The target is the M protein trans-acting positive regulator (MGA) HTH domain-containing protein from Enterococcus.

Target sequence: MNVKGKRMMLDNLLESKVRNKVLIFMILFNNNVLHLDKMSTYLNISDVYLKYLVTELNQLLQGKARIQFQKNKHLKLIMAKNVNYLEIIHQIYGESIIL

Starting minibinder sequence: SERRREADRYLAILRRLVASLTGNASRALRAAAKDVLRNQIAHYREELERVRASGDADPSDIRVLEETIEELERLVEEIPD

The predicted pose of the binder on its target:
């Protein structure tokens, strides 16, 4: 695979991963809490991969927001006070730019 | 002008997100994404009303909010059922 083809494939993989992270945040912001299986079904990914993405989100958003794994397989978004929703979206998207 | 730059960055992210939903995204994910965008539209309409009521509103800020709402509405319509 040449450099151009490798770059396009890498861009597609990062786009999907970043897309899923943005969607996880936006859906939880809209609903506050959601069953883990419902989220994994929405995104068409495994529970294992969903947990991995949530772990990466929590590392990225440390100090601004956190997604808790609650009992009964629920995900709950906790936002710090005065945190700007758009700032979080930009931060998640900025991860893709950095590569 | 800072409000316009922030809006442009946000909408660019959302355009890429919506484009990705036309492919292999499930019907349930598409519906969830529409609900998220509609909630954002409602939020921006409330902000627009607040800015208009302030009495000292900058016309350029009003225009940015109006254009953001219009683009969000267009993005909702782009997501297939």
């Amino acid at each position: 695979m040449n450099v151009k083809g490798k770059r396009m494939m890498l861009d597609n993989l990062l786009e999907s991963k970043v897309r899923n992270k943005v969607l996880i945040f936006m859906i939880l912001f809209n609903n506050n809490v959601l069953h883990l299986d419902k989220m994994s079904t929405y995104l068409n990914i495994s529970d294992v991969y969903l947990k991995y993405l949530v772990t990466e989100l929590n590392q990225l958003l440390q100090g601004k927001a956190r997604i808790q794994f609650q009992k009964n397989k629920h995900l709950k978004l906790i936002m710090a006070k005065n945190v700007n929703y758009l700032e979080i979206i930009h931060q998640i998207y900025g991860e893709s730019i950095i590569l | 002008s800072e409000r316009r730059r922030e809006a442009d960055r946000y909408l660019a992210i959302l355009r890429r997100l919506v484009a990705s939903l036309t492919g292999n995204a499930s019907r349930a994910l598409r519906a969830a994404a529409k609900d998220v965008l509609r909630n954002q539209i409602a939020h921006y309409r409330e902000e627009l009303e607040r800015v208009r009521a302030s009495g000292d509103a900058d016309p350029s800020d009003i225009r940015v909010l109006e254009e953001t709402i219009e683009e969000l509405e267009r993005l909702v319509e782009e997501i297939p059922d």

All structures and effects on binding described here were computed, and none has been tested by experiment.

## Step 1: Q40E

The predicted interface for Q40E was far worse than that of the parent sequence, here the starting design. Q40, in the binder's second helix, had rested against target Y85, whereas glutamate met target M26. Binder L17 picked up target V22, but binder N39 no longer nestled against target N30. The two side chains are nearly the same size, so the likely problem was a negative charge beside an aromatic ring and a methionine. The swap was dropped.

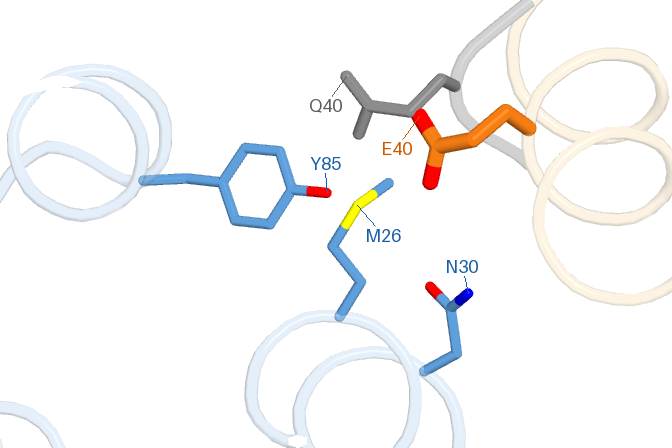
Q40E near target M26, N30 and Y85, with the old side chain in gray, the new one in orange and target residues in blue. Here and below, any dashes link polar atoms that lie close in one sampled model; a bond that most other predictions lack is treated as absent in the text.

## Step 2: I13E/V36L

Grafting I13E/V36L onto the parent sequence greatly loosened its predicted grip, and no reliable binding position emerged. I13, in the first helix, had sat against target I89, H90 and Y93, while V36, in the second, had touched target M26, I27 and N30. Glutamate may have brought charge into a largely nonpolar patch, or leucine may have crowded its site, but the effects could not be separated. Neither swap was kept.

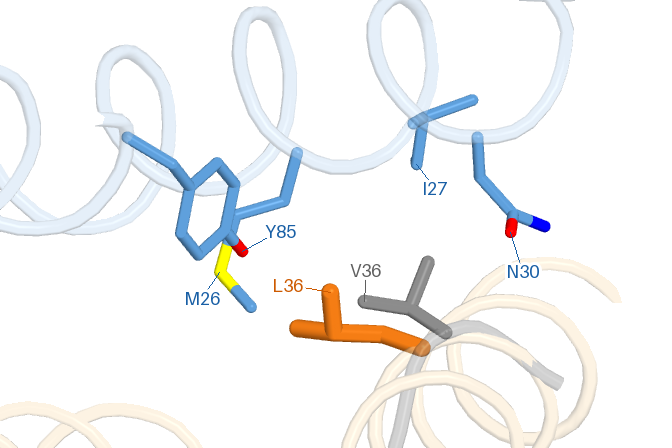
V36L, with the variant laid onto the earlier design's pose, beside target M26, I27, N30 and Y85.

## Step 3: L17W/L29Y

With L17W/L29Y in place, the binder was expected to bind much more loosely, and its placement became uncertain. L17, in the first helix, had lain against target R19 and L23, and L29, in the second, against target L23, Y42 and L43. Both leucines thus converged on L23, where there may have been too little room for large rings. The pair was discarded without either swap being singled out.

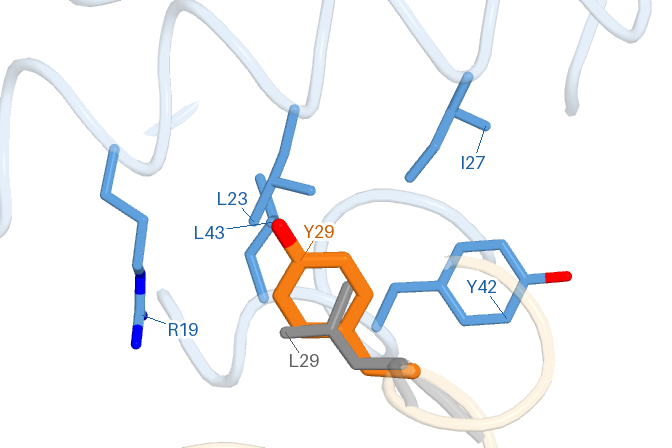
L29Y, with the variant superimposed on the earlier design's pose, among target R19, L23, I27, Y42 and L43.

## Step 4: Y10F/Y44Q

Y10F/Y44Q was likely a setback. In the first helix, phenylalanine kept the contacts Y10 had made with target Y85 and L86. In the second, Y44 had only grazed target L86, and glutamine found no lasting partner. Binder S20 also stopped leaning on target R19. These small changes did not clearly explain the decline or show which swap caused it, and the parent sequence stood.

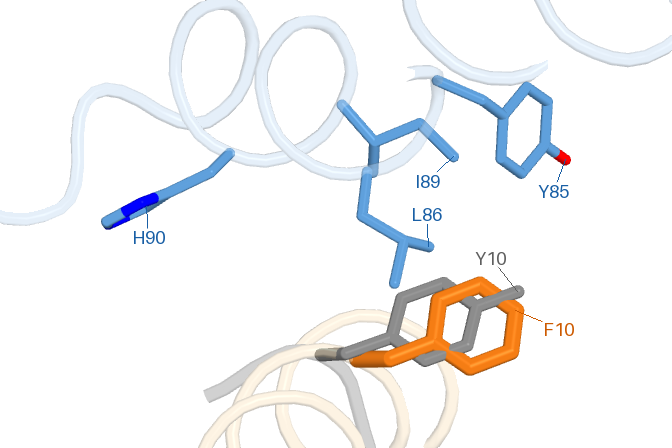
Y10F beside target Y85, L86, I89 and H90.

## Step 5: Q40V

The modelled interface for Q40V fell far below that of the parent sequence. Where glutamine had lain against target Y85, valine merely brushed Y85 and M26. Binder Y10 gained a contact with target I89, which did not make up the difference. Valine was probably too short to cover Y85, and its branching near the backbone also suits helices less well. Q40 stayed.

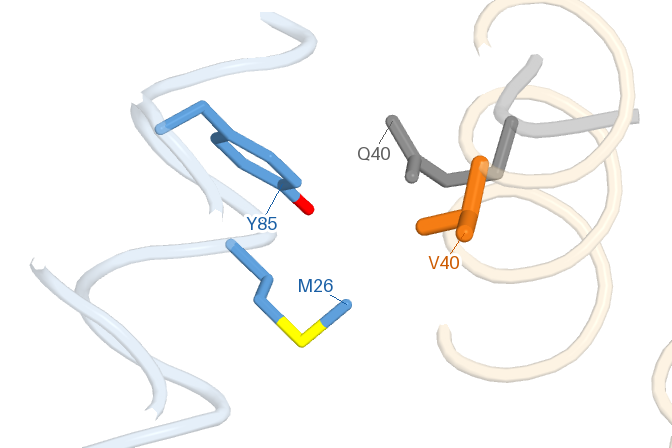
Q40V with target M26 and Y85.

## Step 6: L17M

Introducing L17M sharply weakened the predicted hold on the target. Leucine had fitted against target R19 and L23, but the methionine variant could not be placed with confidence. Since both residues are hydrophobic and similar in volume, the site probably depended on leucine's compact, branched shape, which a more flexible straight chain would not reproduce. Leucine was retained.

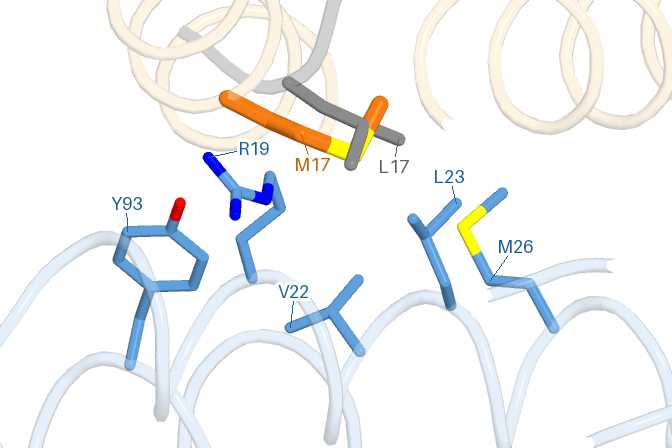
L17M among target R19, V22, L23, M26 and Y93.

## Step 7: Y10W/Q40V

Carrying Y10W/Q40V, the binder was predicted to attach far more weakly and had no dependable docking arrangement. Y10 and Q40 had both touched target Y85, from different helices, and Y10 had also reached target L86. Q40V alone had been damaging but had still allowed a defined pose, so the bulkier tryptophan may have added to the disruption. Both swaps were set aside.

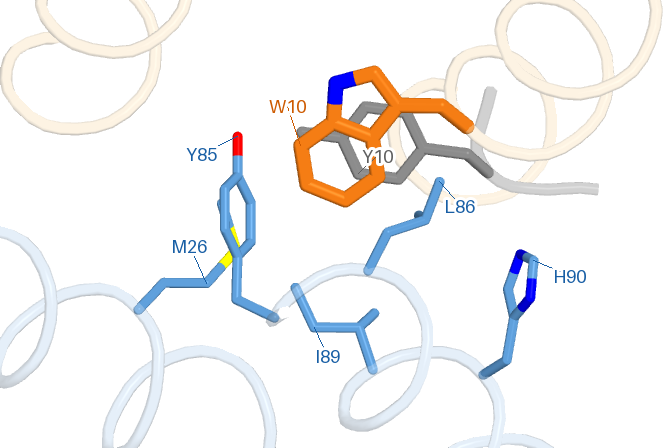
Y10W near target M26, Y85, L86, I89 and H90.

## Step 8: S26W/A28M

S26W/A28M was likely a major step backward, leaving the binder's position on the target unresolved. S26, in the loop between the first two helices, had hydrogen-bonded to the backbone of target Y42, and A28, early in the second helix, had sat against the same residue. Small side chains can allow such a close approach, and enlarging either might have prevented it. Neither swap was carried forward.

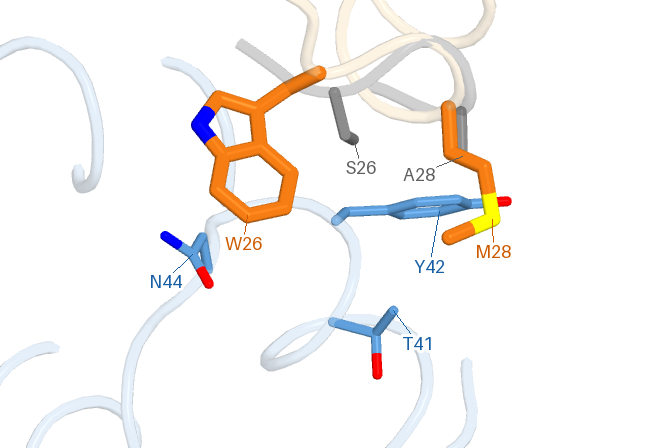
S26W and A28M beside target T41, Y42 and N44.

## Step 9: R9H

The computed interface for R9H was much poorer than the parent's. Histidine at this first-helix position still touched target H90, as arginine had, and binder L17 even gained target M26. The contacts therefore did not explain the result, although arginine's reach or positive charge may have mattered. R9 remained.

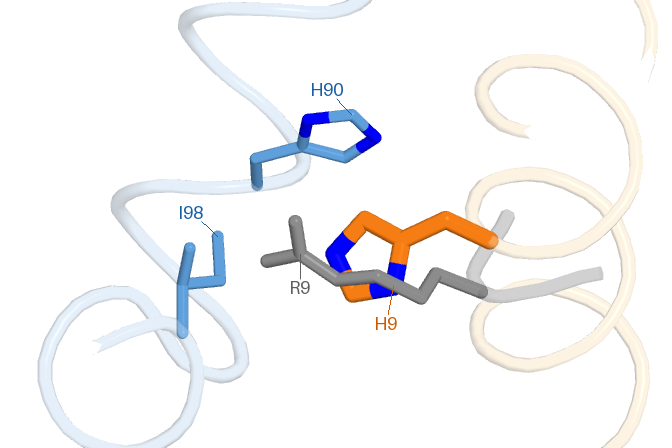
R9H with target H90 and I98.

## Step 10: S26L

Putting S26L into the parent sequence greatly reduced its predicted grip, and no trustworthy pose was found. Leucine has no side-chain donor to replace the hydrogen bond from serine to the backbone of target Y42. This time the loop swap acted alone, suggesting that the position needed a modestly sized polar group able to bond to the target's main chain. The swap was rejected.

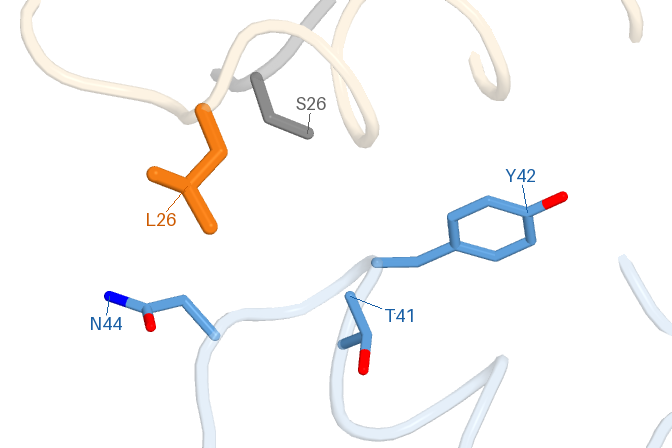
S26L near target T41, Y42 and N44.

## Step 11: I13F/S26N

With I13F/S26N, the binder was expected to bind more tightly. F13 kept isoleucine's contacts with target I89 and Y93 and exchanged target H90 for V22, plausibly a good setting for a nonpolar ring. N26 hydrogen-bonded to the backbones of both target T41 and Y42, where serine had reached only Y42, in keeping with the bonding capacity of an amide.

Binder L17 also gained target M26. In exchange, binder L14 left target M26, binder R16 lost its salt bridge to target E15, and binder S20 no longer pressed against target R19. Neither swap was tried alone, so the credit belonged to the pair, and this variant became the parent sequence.

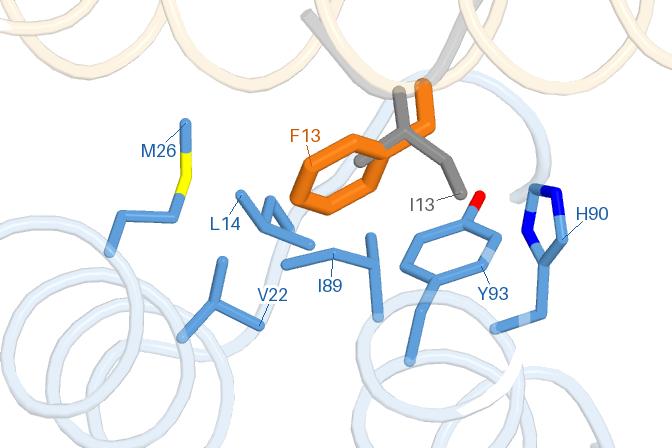
I13F among target L14, V22, M26, I89, H90 and Y93.

## Step 12: Y10F

Y10F was likely a large setback. In the new parent, Y10 had touched target L86, but phenylalanine settled against target I89, H90 and Y93 as the binder shifted. Binder E6 lost target L86, binder R9 lost target H90, and binder F13 traded target I89 for R19. Binder R16 regained its salt bridge to target E15, without rescuing the design.

Only a hydroxyl had been removed, so that group may have helped keep the ring out of the patch used by F13, though no hydrogen bond from it was seen. Tyrosine was kept.

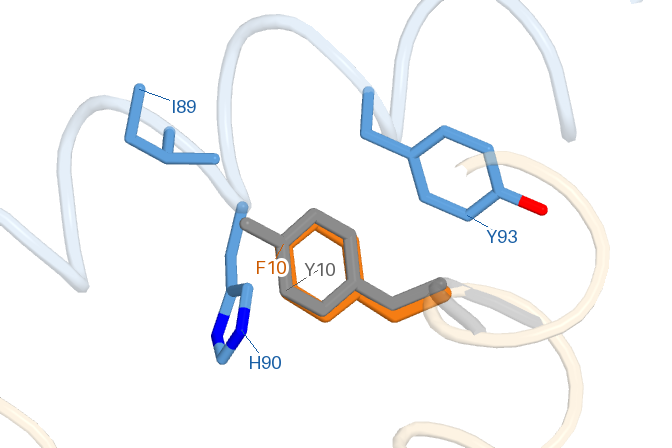
Y10F, with the old binder laid onto the new pose, beside target I89, H90 and Y93.

## Step 13: Q40R

The predicted interface for Q40R was far better than that of the parent sequence. Arginine lay against target Y85, as glutamine had. Its long chain and flat, positively charged tip can suit an aromatic face, which would also fit the poor results with glutamate and valine. Further away, binder S20 gained a hydrogen bond to target R19, and binder N24 formed a backbone hydrogen bond with that residue, so some of the benefit may have come from better overall seating. Q40R joined I13F/S26N in the parent sequence.

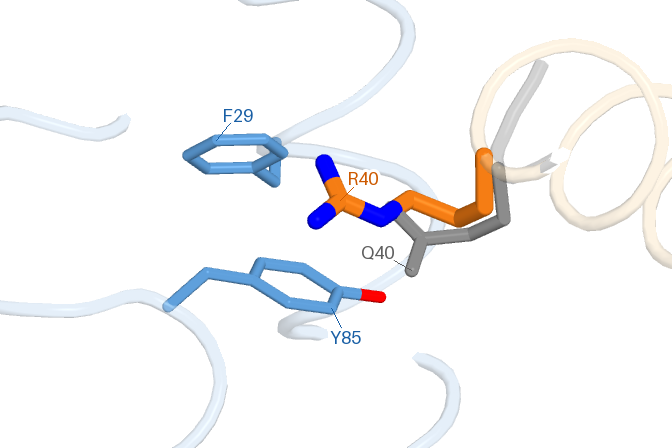
Q40R with target F29 and Y85.

## Step 14: R40L

Making the R40L swap in the parent sequence loosened its modelled grip considerably. Leucine met target M26 instead of Y85, and the binder changed position. Binder Y10 left target L86 for H90 and Y93, making a backbone hydrogen bond with the latter, while binder E6 and R9 lost target L86 and H90, respectively. As with glutamate and valine, a weaker hold on Y85 accompanied the decline, suggesting that hydrophobicity could not replace arginine's reach and polar tip. R40 stayed.

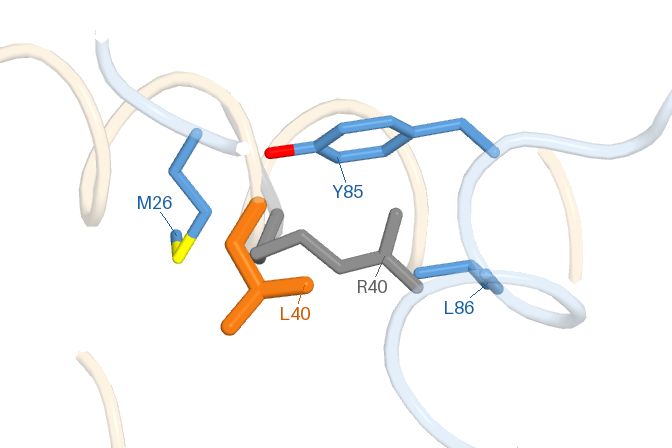
R40L, with the old binder superimposed on the new pose, near target M26, Y85 and L86.

## Step 15: N39P

Once it carried N39P, the binder was predicted to bind far less tightly. Proline still touched target N30 but lost asparagine's hydrogen bond to it. Binder L17 also lost target L23 and M26, and binder S20 lost a hydrogen bond to target R19. Proline lacks a backbone NH and may have distorted the second helix, which would account for such distant losses. The swap was not kept.

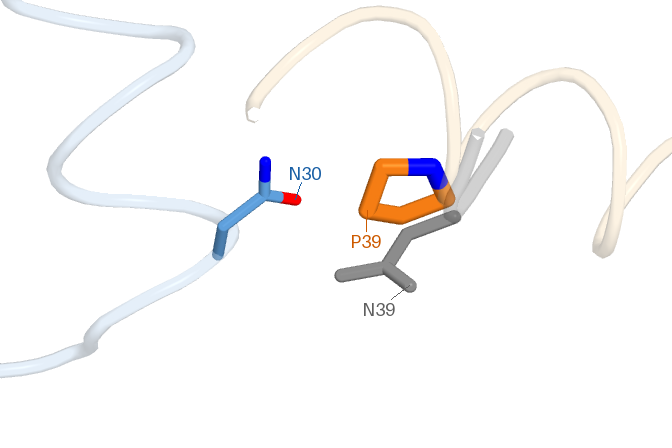
N39P beside target N30.

## Step 16: A25F/Y44L

A25F/Y44L was likely a substantial change for the worse. A25, in the loop, had been in slight contact with target R19, as had Y44, in the second helix, with target L86. Neither replacement engaged the target consistently. Binder R9 lost target H90, and binder N24 lost its backbone hydrogen bond to target R19. The swaps may have unsettled nearby parts of the binder while adding no useful contact, though their shares were unknown. Both were dropped.

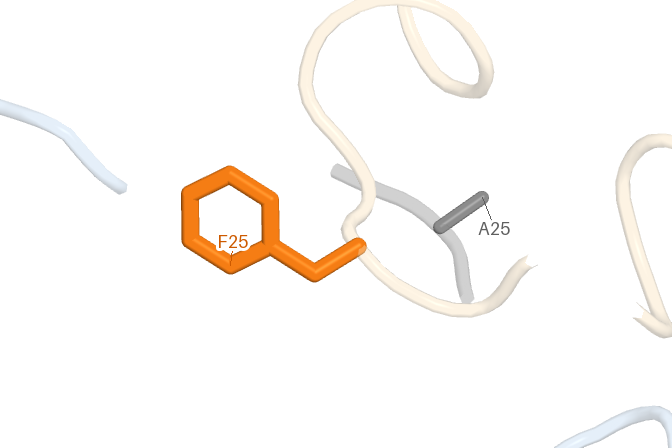
A25F, with the old binder laid onto the new pose and no target residue close enough to be drawn.

## Final design

The best design was the one from step 13, carrying I13F/S26N/Q40R. It had a confidently modelled interface and was predicted to bind far better than the starting design.

Final sequence: SERRREADRYLAFLRRLVASLTGNANRALRAAAKDVLRNRIAHYREELERVRASGDADPSDIRVLEETIEELERLVEEIPD

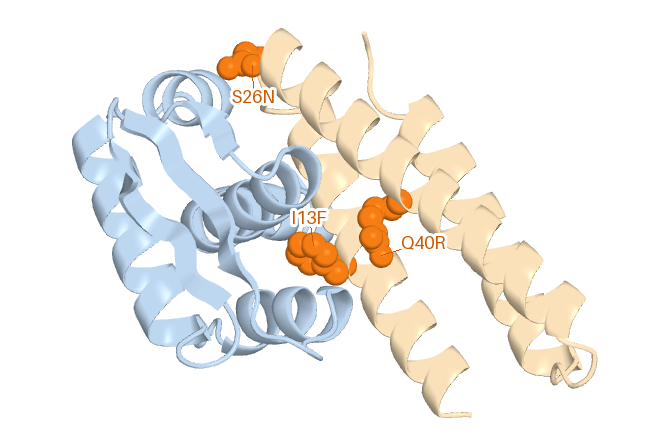
The whole final complex, with the target in pale blue, the binder in pale orange and the side chains that differ from the start as orange spheres.

## What the target wants from a binder

The predictions favored a closely fitted hydrophobic center. Binder F13 covered target V22, I89 and Y93, and binder L17 met target R19, L23 and M26. From the second helix, binder L29 lay against target L23, Y42 and L43, and binder V36 against target M26, I27 and N30, with small alanines at binder positions 28 and 32 beside target Y42. Shape appeared to matter as much as hydrophobicity, since even methionine at position 17 fared badly.

Around that center, the models preferred specific polar residues. The clearest gain was arginine at binder position 40, against target Y85. Position 26 suited a small hydrogen-bond donor facing the backbone of target T41 and Y42, with asparagine favored in combination with F13. Binder D35 and N39 bonded to target N30, binder S20 and N24 to target R19, and binder R16 to target Y93. Binder E6 and Y10 at target L86, and binder R9 at target H90, completed the rim.

The predictions argued against acidic or aliphatic residues at binder position 40, leucine at 26, proline at 39, histidine at 9 and phenylalanine at 10. On the weaker evidence of paired swaps, they also discouraged negative charge at 13, extra bulk at 17, 28, 29 or 36, and new hydrophobic residues at the peripheral positions 25 and 44.